Engineer: The target's very first residue, a methionine, lies in the binding site, beside a helix with exposed hydrophobic side chains. The protein is an N-acetyltransferase from Bacillota: MSDAIREILSFGFNQLGSVRIQAFVCTENVASTEILKKFKFKEEGCLRQFECHSVTGECKDMWVYGLLNTEFQK

The starting antibody Fv, numbered sequentially along each chain, is: VH: DVKLVESGGGLVKLGGSLKLSCAASGFTFSNYFMSWVRQTPEKRLELVAVILNIEGLMYYPDTVKGRFTISRDNAQNTLYLQMSSLKSEDTALYYCARFGLGLPLIFDYWGQGTTLTVSS VL: DVVMTQTPLSLPVSLGDQASISCRSSQSLVDSDGDNLLHWYLQKPGQSPKLLIYKASNRFSGVPDRFSGSGSGTDFTLKISRVEAEDLGVYFCSQSAVLPLTFGGGTKLEIK

The predicted pose of the binder on its target:
Amino acid sequence: MSDAIREILSFGFNQLGSVRIQAFVCTENVASTEILKKFKFKEEGCLRQFECHSVTGECKDMWVYGLLNTEFQK
Amino acid sequence: DVKLVESGGGLVKLGGSLKLSCAASGFTFSNYFMSWVRQTPEKRLELVAVILNIEGLMYYPDTVKGRFTISRDNAQNTLYLQMSSLKSEDTALYYCARFGLGLPLIFDYWGQGTTLTVSS
Amino acid sequence: DVVMTQTPLSLPVSLGDQASISCRSSQSLVDSDGDNLLHWYLQKPGQSPKLLIYKASNRFSGVPDRFSGSGSGTDFTLKISRVEAEDLGVYFCSQSAVLPLTFGGGTKLEIK
Repeated sequence: MSDAIREILSFGFNQLGSVRIQAFVCTENVASTEILKKFKFKEEGCLRQFECHSVTGECKDMWVYGLLNTEFQK
Repeated sequence: DVKLVESGGGLVKLGGSLKLSCAASGFTFSNYFMSWVRQTPEKRLELVAVILNIEGLMYYPDTVKGRFTISRDNAQNTLYLQMSSLKSEDTALYYCARFGLGLPLIFDYWGQGTTLTVSS
Repeated sequence: DVVMTQTPLSLPVSLGDQASISCRSSQSLVDSDGDNLLHWYLQKPGQSPKLLIYKASNRFSGVPDRFSGSGSGTDFTLKISRVEAEDLGVYFCSQSAVLPLTFGGGTKLEIK
């Protein structure tokens, strides 16, 4: 796991003052979900047909992942 | 085939502004972390900005922080770089670059670049 | 910022020779998972950079096995066992252990 990604997350929490950071990830994108799980993001649901292609109209289901500031391990 | 095509470069005066675009195709753009990297006239490569596919997460080196803004439009498969307060040292060939899936912060594809020249 | 120093700056070779390029970093590139976050790119004449080796020693997809990477910590080496014409260009090392990501100054592999 890249320590550099941990720094970007820390920056997001500290500078933005965010209580929470969230991500929407295509359900088929295993690489991104593995990164999210490694940083202890919690899967909070599935948004059906959430992201649609502007040309073809094809829509994809998206996982919703969230990480609270209090859960983040610096 | 993966394709990244940068556009919007040109000649700009000191202190000016310019917006670069990068059209992406051949992959699911919204799945990837993206970046701008520049190559100076001396051929040095320098990171310009990083944008994750996680909400609100971007990174800028101190050399451009406060002057440049990276953004993306996942519906249009397009990456942007808004540049302002341009300096002579910003003269470079600007590449749109993709980080690999499973290879976080390791570039697996680069576009052809678009040239910015900052003149006095 | 982590300084990446490549040697030599220029490496003239004959086709079929072995080539060796060195990269040194100003601090360790080992991350908390134990990975050496040092990568190699080739920029052929008139082209953009392309990934060759990631995490010190792993060949990227489609990269011929005549390319090999080695090293750890602060000292890294890229070797080409038998140089071919398509291998000519500028080689850059890069690190992703510490932000900002930084690159070496490049090594130009050229025909002598």

Analyst: All structures and binding changes here are computed predictions, not observations.

Engineer: What does heavy-chain G102→W do in CDR-H3?

Analyst: It is predicted to improve binding. Glycine only grazes target A31, whereas tryptophan rests against V30 and A31, probably burying more nonpolar surface. This mutant becomes the current lead.

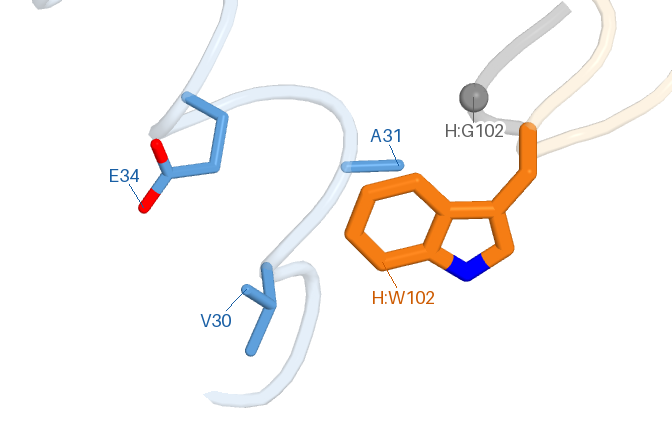
Heavy-chain G102→W near target V30, A31 and E34, with the old side chain gray, the new one orange and target residues blue. Only one of the repeated predictions is pictured each time, with dashes for its possible hydrogen bonds; some don't hold up in repeat predictions, and the text doesn't count them.

Engineer: What about heavy-chain N31→D / light-chain L99→G?

Analyst: Predicted affinity falls sharply. In the lead, the CDR-H1 asparagine hydrogen-bonds to target N29, and the CDR-L3 leucine covers target A4, E7 and I8. The mutant has no reliable pose, so either the added charge or the lost hydrophobic cover could be responsible.

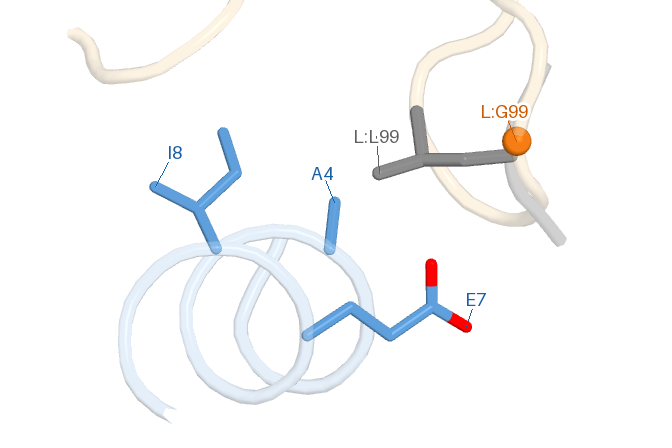
Light-chain L99→G with target A4, E7 and I8.

Engineer: And heavy-chain N53→S / light-chain D31→I?

Analyst: That scores far below the lead. The CDR-H2 asparagine hydrogen-bonds to target S32, and the CDR-L1 aspartate to the backbone of target M1. Isoleucine's side chain cannot make such a bond, but the mutant's placement is too uncertain to assign blame.

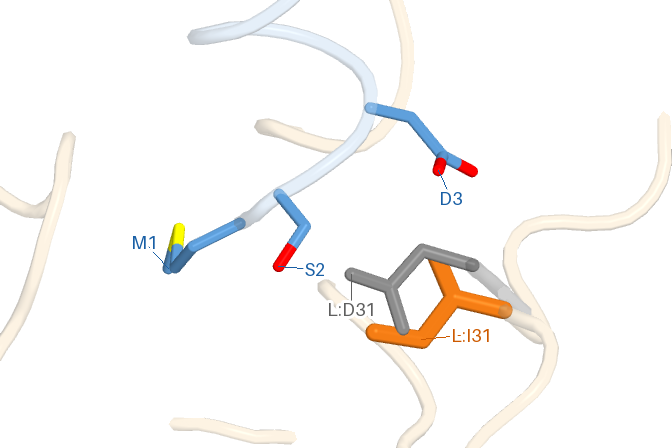
Light-chain D31→I, laid onto the earlier design's pose, with target M1, S2 and D3.

Engineer: How does light-chain D31→N fare alone?

Analyst: It ranks worse, despite removing a negative charge near target D3. The bond to target M1 disappears, and neighboring light-chain S32 loses its hydrogen bonds to D3. Aspartate seems to help position this loop, so it stays.

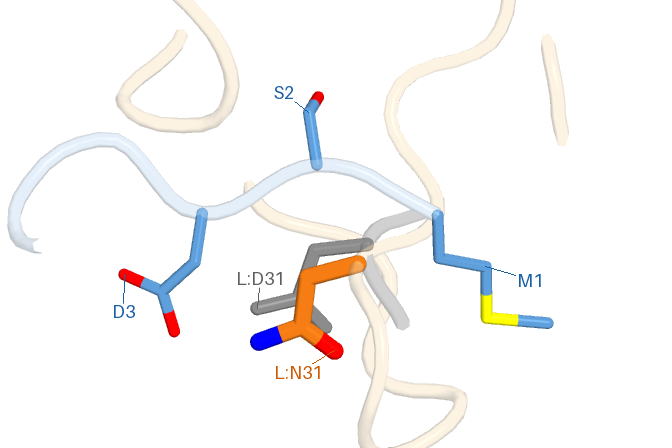
Light-chain D31→N beside target M1, S2 and D3.

Engineer: What happens with heavy-chain N53→W / light-chain L99→V?

Analyst: Predicted affinity rises, and both replacements enter the lead. Tryptophan retains a hydrogen bond to target S32 while nestling among A23, V25, I35 and L36. Valine gives up target A4 but keeps E7 and I8, and its backbone bonds to E7. Filling the hydrophobic patch between strand and helix is a plausible explanation, though neither replacement is isolated.

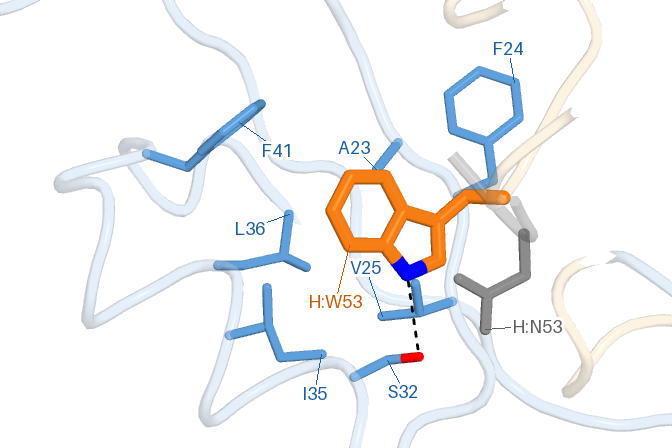
Heavy-chain N53→W among target A23, F24, V25, S32, I35, L36 and F41.

Engineer: How about heavy-chain F33→A / L57→P?

Analyst: The pair is expected to reduce affinity. In CDR-H1, alanine loses phenylalanine's contact with target I35. In CDR-H2, proline still meets target I8, L9 and I21, as leucine does, but may strain the backbone. Either could matter.

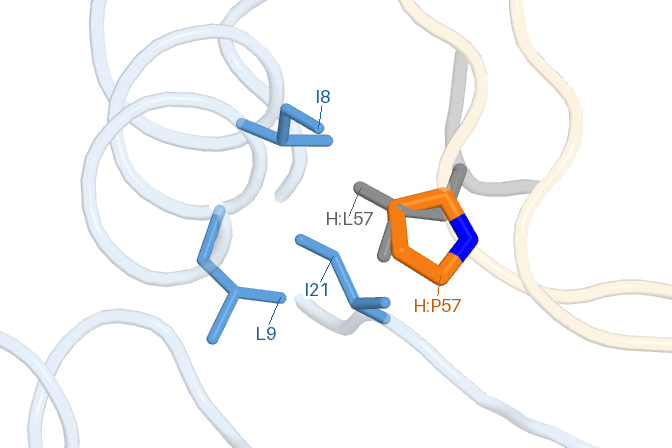
Heavy-chain L57→P against target I8, L9 and I21.

Engineer: And heavy-chain S30→D / light-chain S32→F?

Analyst: This mutant scores below the lead. In CDR-H1, a hydrogen bond to target E51 gives way to a close approach of like charges. In CDR-L1, phenylalanine forfeits serine's bonds to target D3 and merely brushes S2. Both acidic target residues appear to lose a suitable partner.

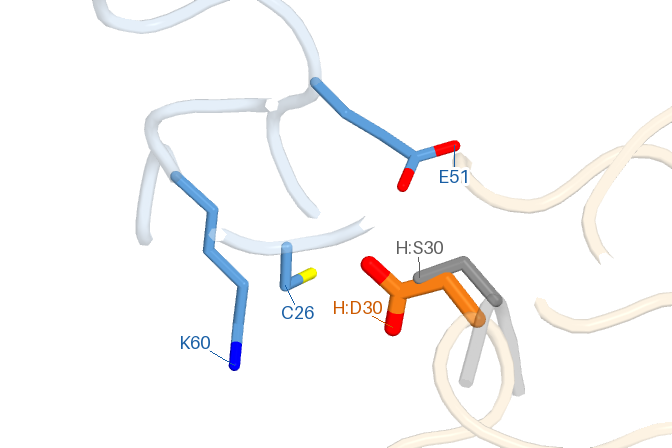
Heavy-chain S30→D with target C26, E51 and K60.

Engineer: What does heavy-chain L105→Y do?

Analyst: It is predicted to impair binding severely. This CDR-H3 leucine sits against target A4, I5 and I8 on the first helix. Tyrosine yields no dependable pose, perhaps because its larger ring and polar hydroxyl do not fit there.

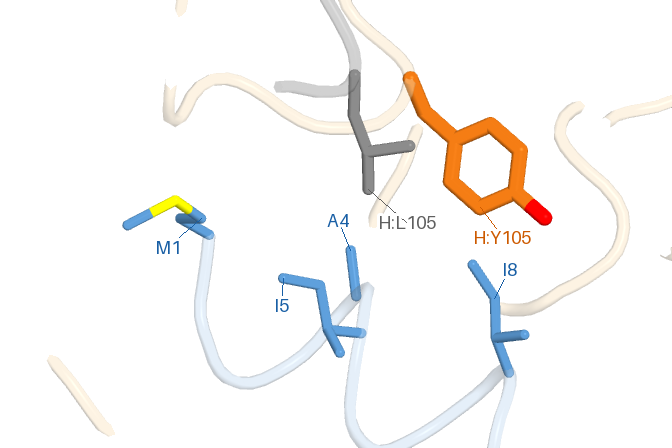
Heavy-chain L105→Y near target M1, A4, I5 and I8.

Engineer: What about heavy-chain Y59→D in CDR-H2?

Analyst: It ranks worse. Tyrosine spans target I8 and F11, while aspartate reaches only I8, and heavy-chain K65 loses its hydrogen bond to target Q15. Small gains elsewhere apparently cannot make up for the missing ring.

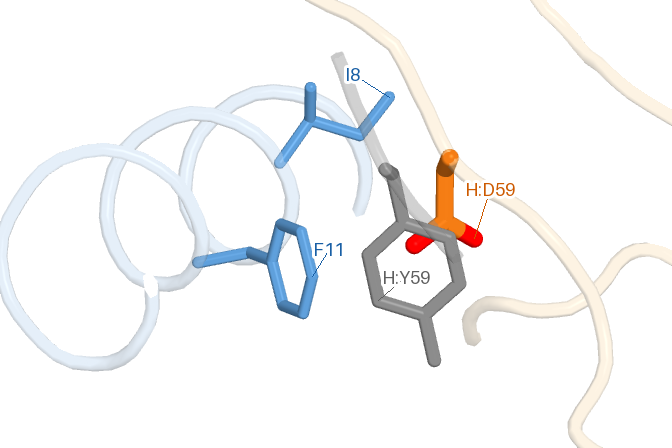
Heavy-chain Y59→D beside target I8 and F11.

Engineer: And light-chain V98→A in CDR-L3?

Analyst: It ranks about level with the lead, which keeps valine. Both side chains only skim target A4 and E7, so there is probably little to lose.

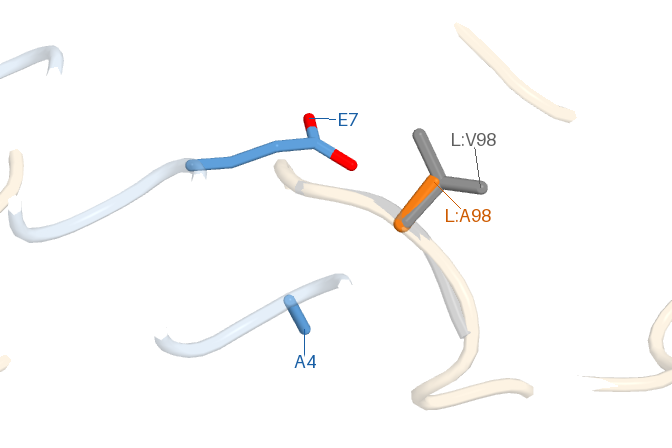
Light-chain V98→A near target A4 and E7.

Engineer: How does heavy-chain I54→R in CDR-H2 fare?

Analyst: It is expected to enhance affinity and joins the lead. Isoleucine lies along target Q22, A23 and F24. Arginine keeps F24, reaches F50 and forms a salt bridge with E51. Its long stem and positive tip seem well matched to aromatic rings beside an acid.

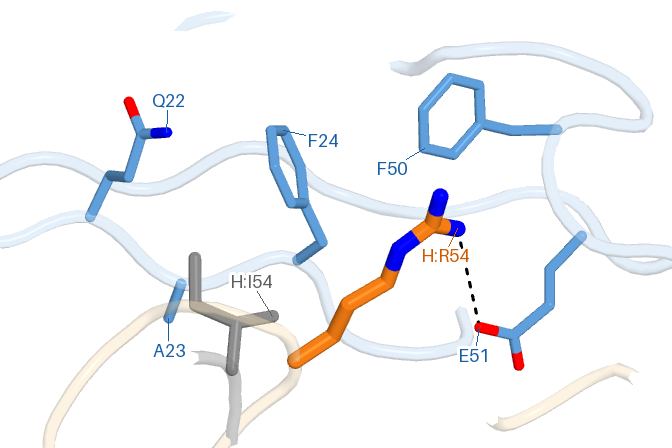
Heavy-chain I54→R with target Q22, A23, F24, F50 and E51.

Engineer: What happens with heavy-chain Y59→S?

Analyst: Predicted affinity falls. Serine keeps target I8 but loses F11, as do heavy-chain Y60 and K65, and the bond to target Q15 goes too. Since serine is neutral, the problem it shares with aspartate is probably the absent ring rather than charge.

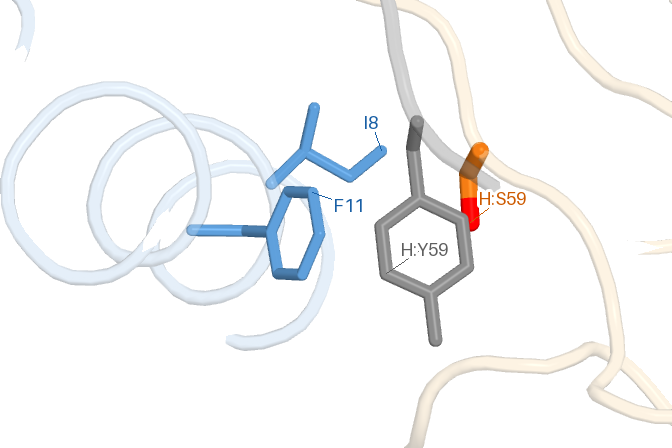
Heavy-chain Y59→S beside target I8 and F11.

Engineer: And heavy-chain N31→S / W102→L?

Analyst: Together they score below the lead. Serine preserves the backbone bond to target N29 but no longer packs against it. Tryptophan by now covers target V30, A31 and E34, whereas leucine hardly reaches A31. That fits the earlier preference for tryptophan, although both replacements may contribute.

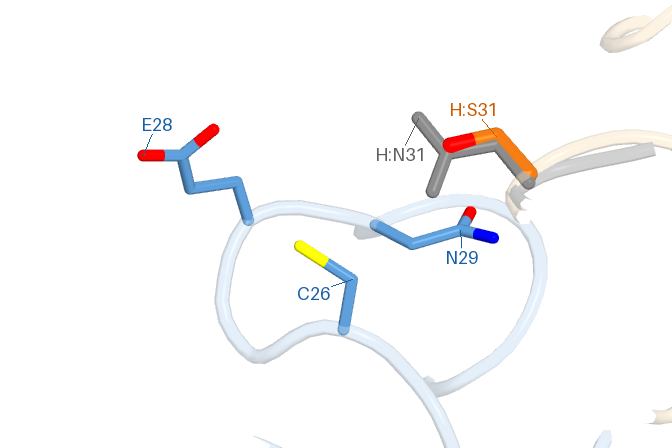
Heavy-chain N31→S with target C26, E28 and N29.

Engineer: What about heavy-chain L57→M / light-chain S32→R?

Analyst: The combination is predicted to impair binding. Methionine holds target L9 and I21 but lets go of I8. Arginine trades serine's hydrogen bonds for a salt bridge with target D3, yet approaches the positive R6, and light-chain D33 loses its bond to target S2. These costs may outweigh the bridge.

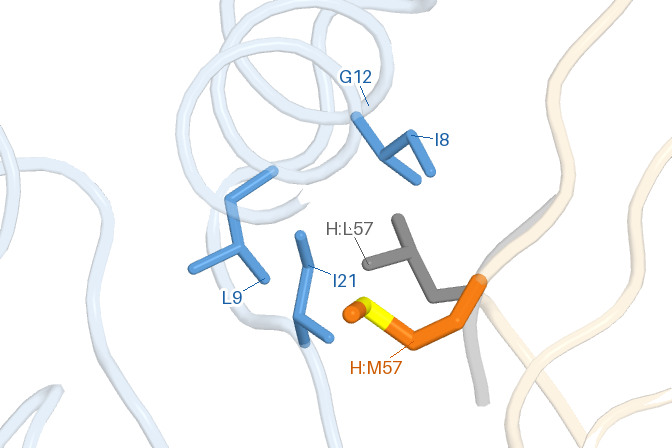
Heavy-chain L57→M near target I8, L9, G12 and I21.

Engineer: And light-chain A97→T in CDR-L3?

Analyst: Predicted affinity is essentially unchanged, so alanine stays. It has only glancing contact with target D3, A4 and E7. Threonine gains a backbone-to-backbone hydrogen bond with A4, and the contacts do not explain why this brings no benefit.

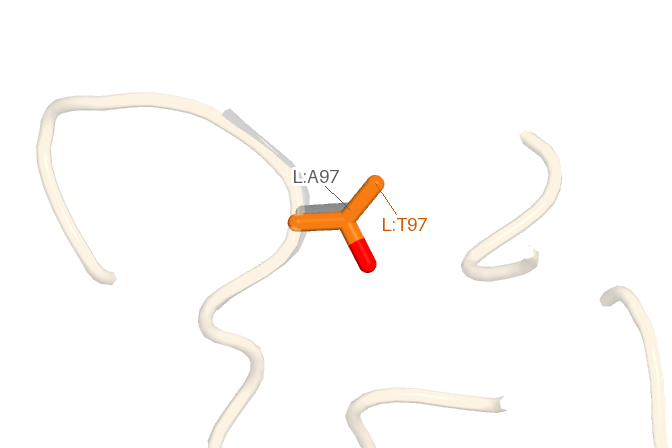
Light-chain A97→T, with no target residue close enough to be drawn.

Engineer: Which design is best overall?

Analyst: The one carrying heavy-chain N53→W / I54→R / G102→W and light-chain L99→V. It scores far above the start, with a confidently predicted interface: VH: DVKLVESGGGLVKLGGSLKLSCAASGFTFSNYFMSWVRQTPEKRLELVAVILWREGLMYYPDTVKGRFTISRDNAQNTLYLQMSSLKSEDTALYYCARFGLWLPLIFDYWGQGTTLTVSS VL: DVVMTQTPLSLPVSLGDQASISCRSSQSLVDSDGDNLLHWYLQKPGQSPKLLIYKASNRFSGVPDRFSGSGSGTDFTLKISRVEAEDLGVYFCSQSAVVPLTFGGGTKLEIK

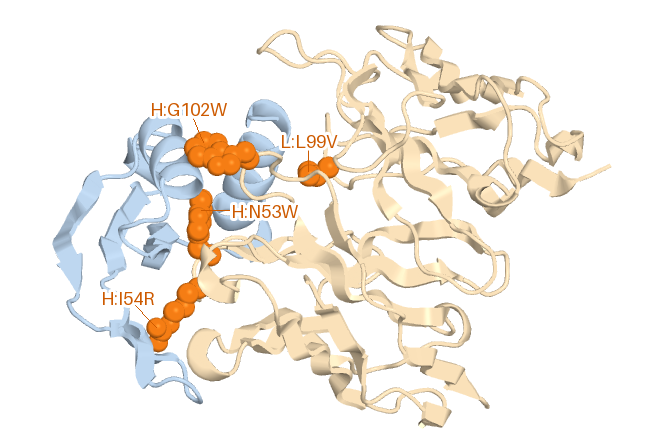
The final complex, with the target pale blue, the binder pale orange and side chains differing from the start as orange spheres.

Engineer: So what does this target want from a binder?

Analyst: The predictions favor broad hydrophobic cover with well-placed polar partners. On the first helix, that means leucine at heavy-chain 105 against target A4, I5 and I8, and an aromatic ring at heavy-chain 59 against F11. Tryptophan at heavy-chain 102 suits target V30, A31 and E34, while arginine at heavy-chain 54 suits F24, F50 and E51. Aspartate at light-chain 31 appears to secure the target's N-terminus.

Evidence from paired replacements is less certain. It supports tryptophan at heavy-chain 53 in the patch around target V25 and L36, aliphatic residues at heavy-chain 57 and light-chain 99 near target I8, and serines at heavy-chain 30 and light-chain 32 facing target E51 and D3.

The predictions argue against tyrosine at heavy-chain 105, small polar residues at heavy-chain 59, asparagine at light-chain 31 and, more tentatively, like charges beside target E51 or R6.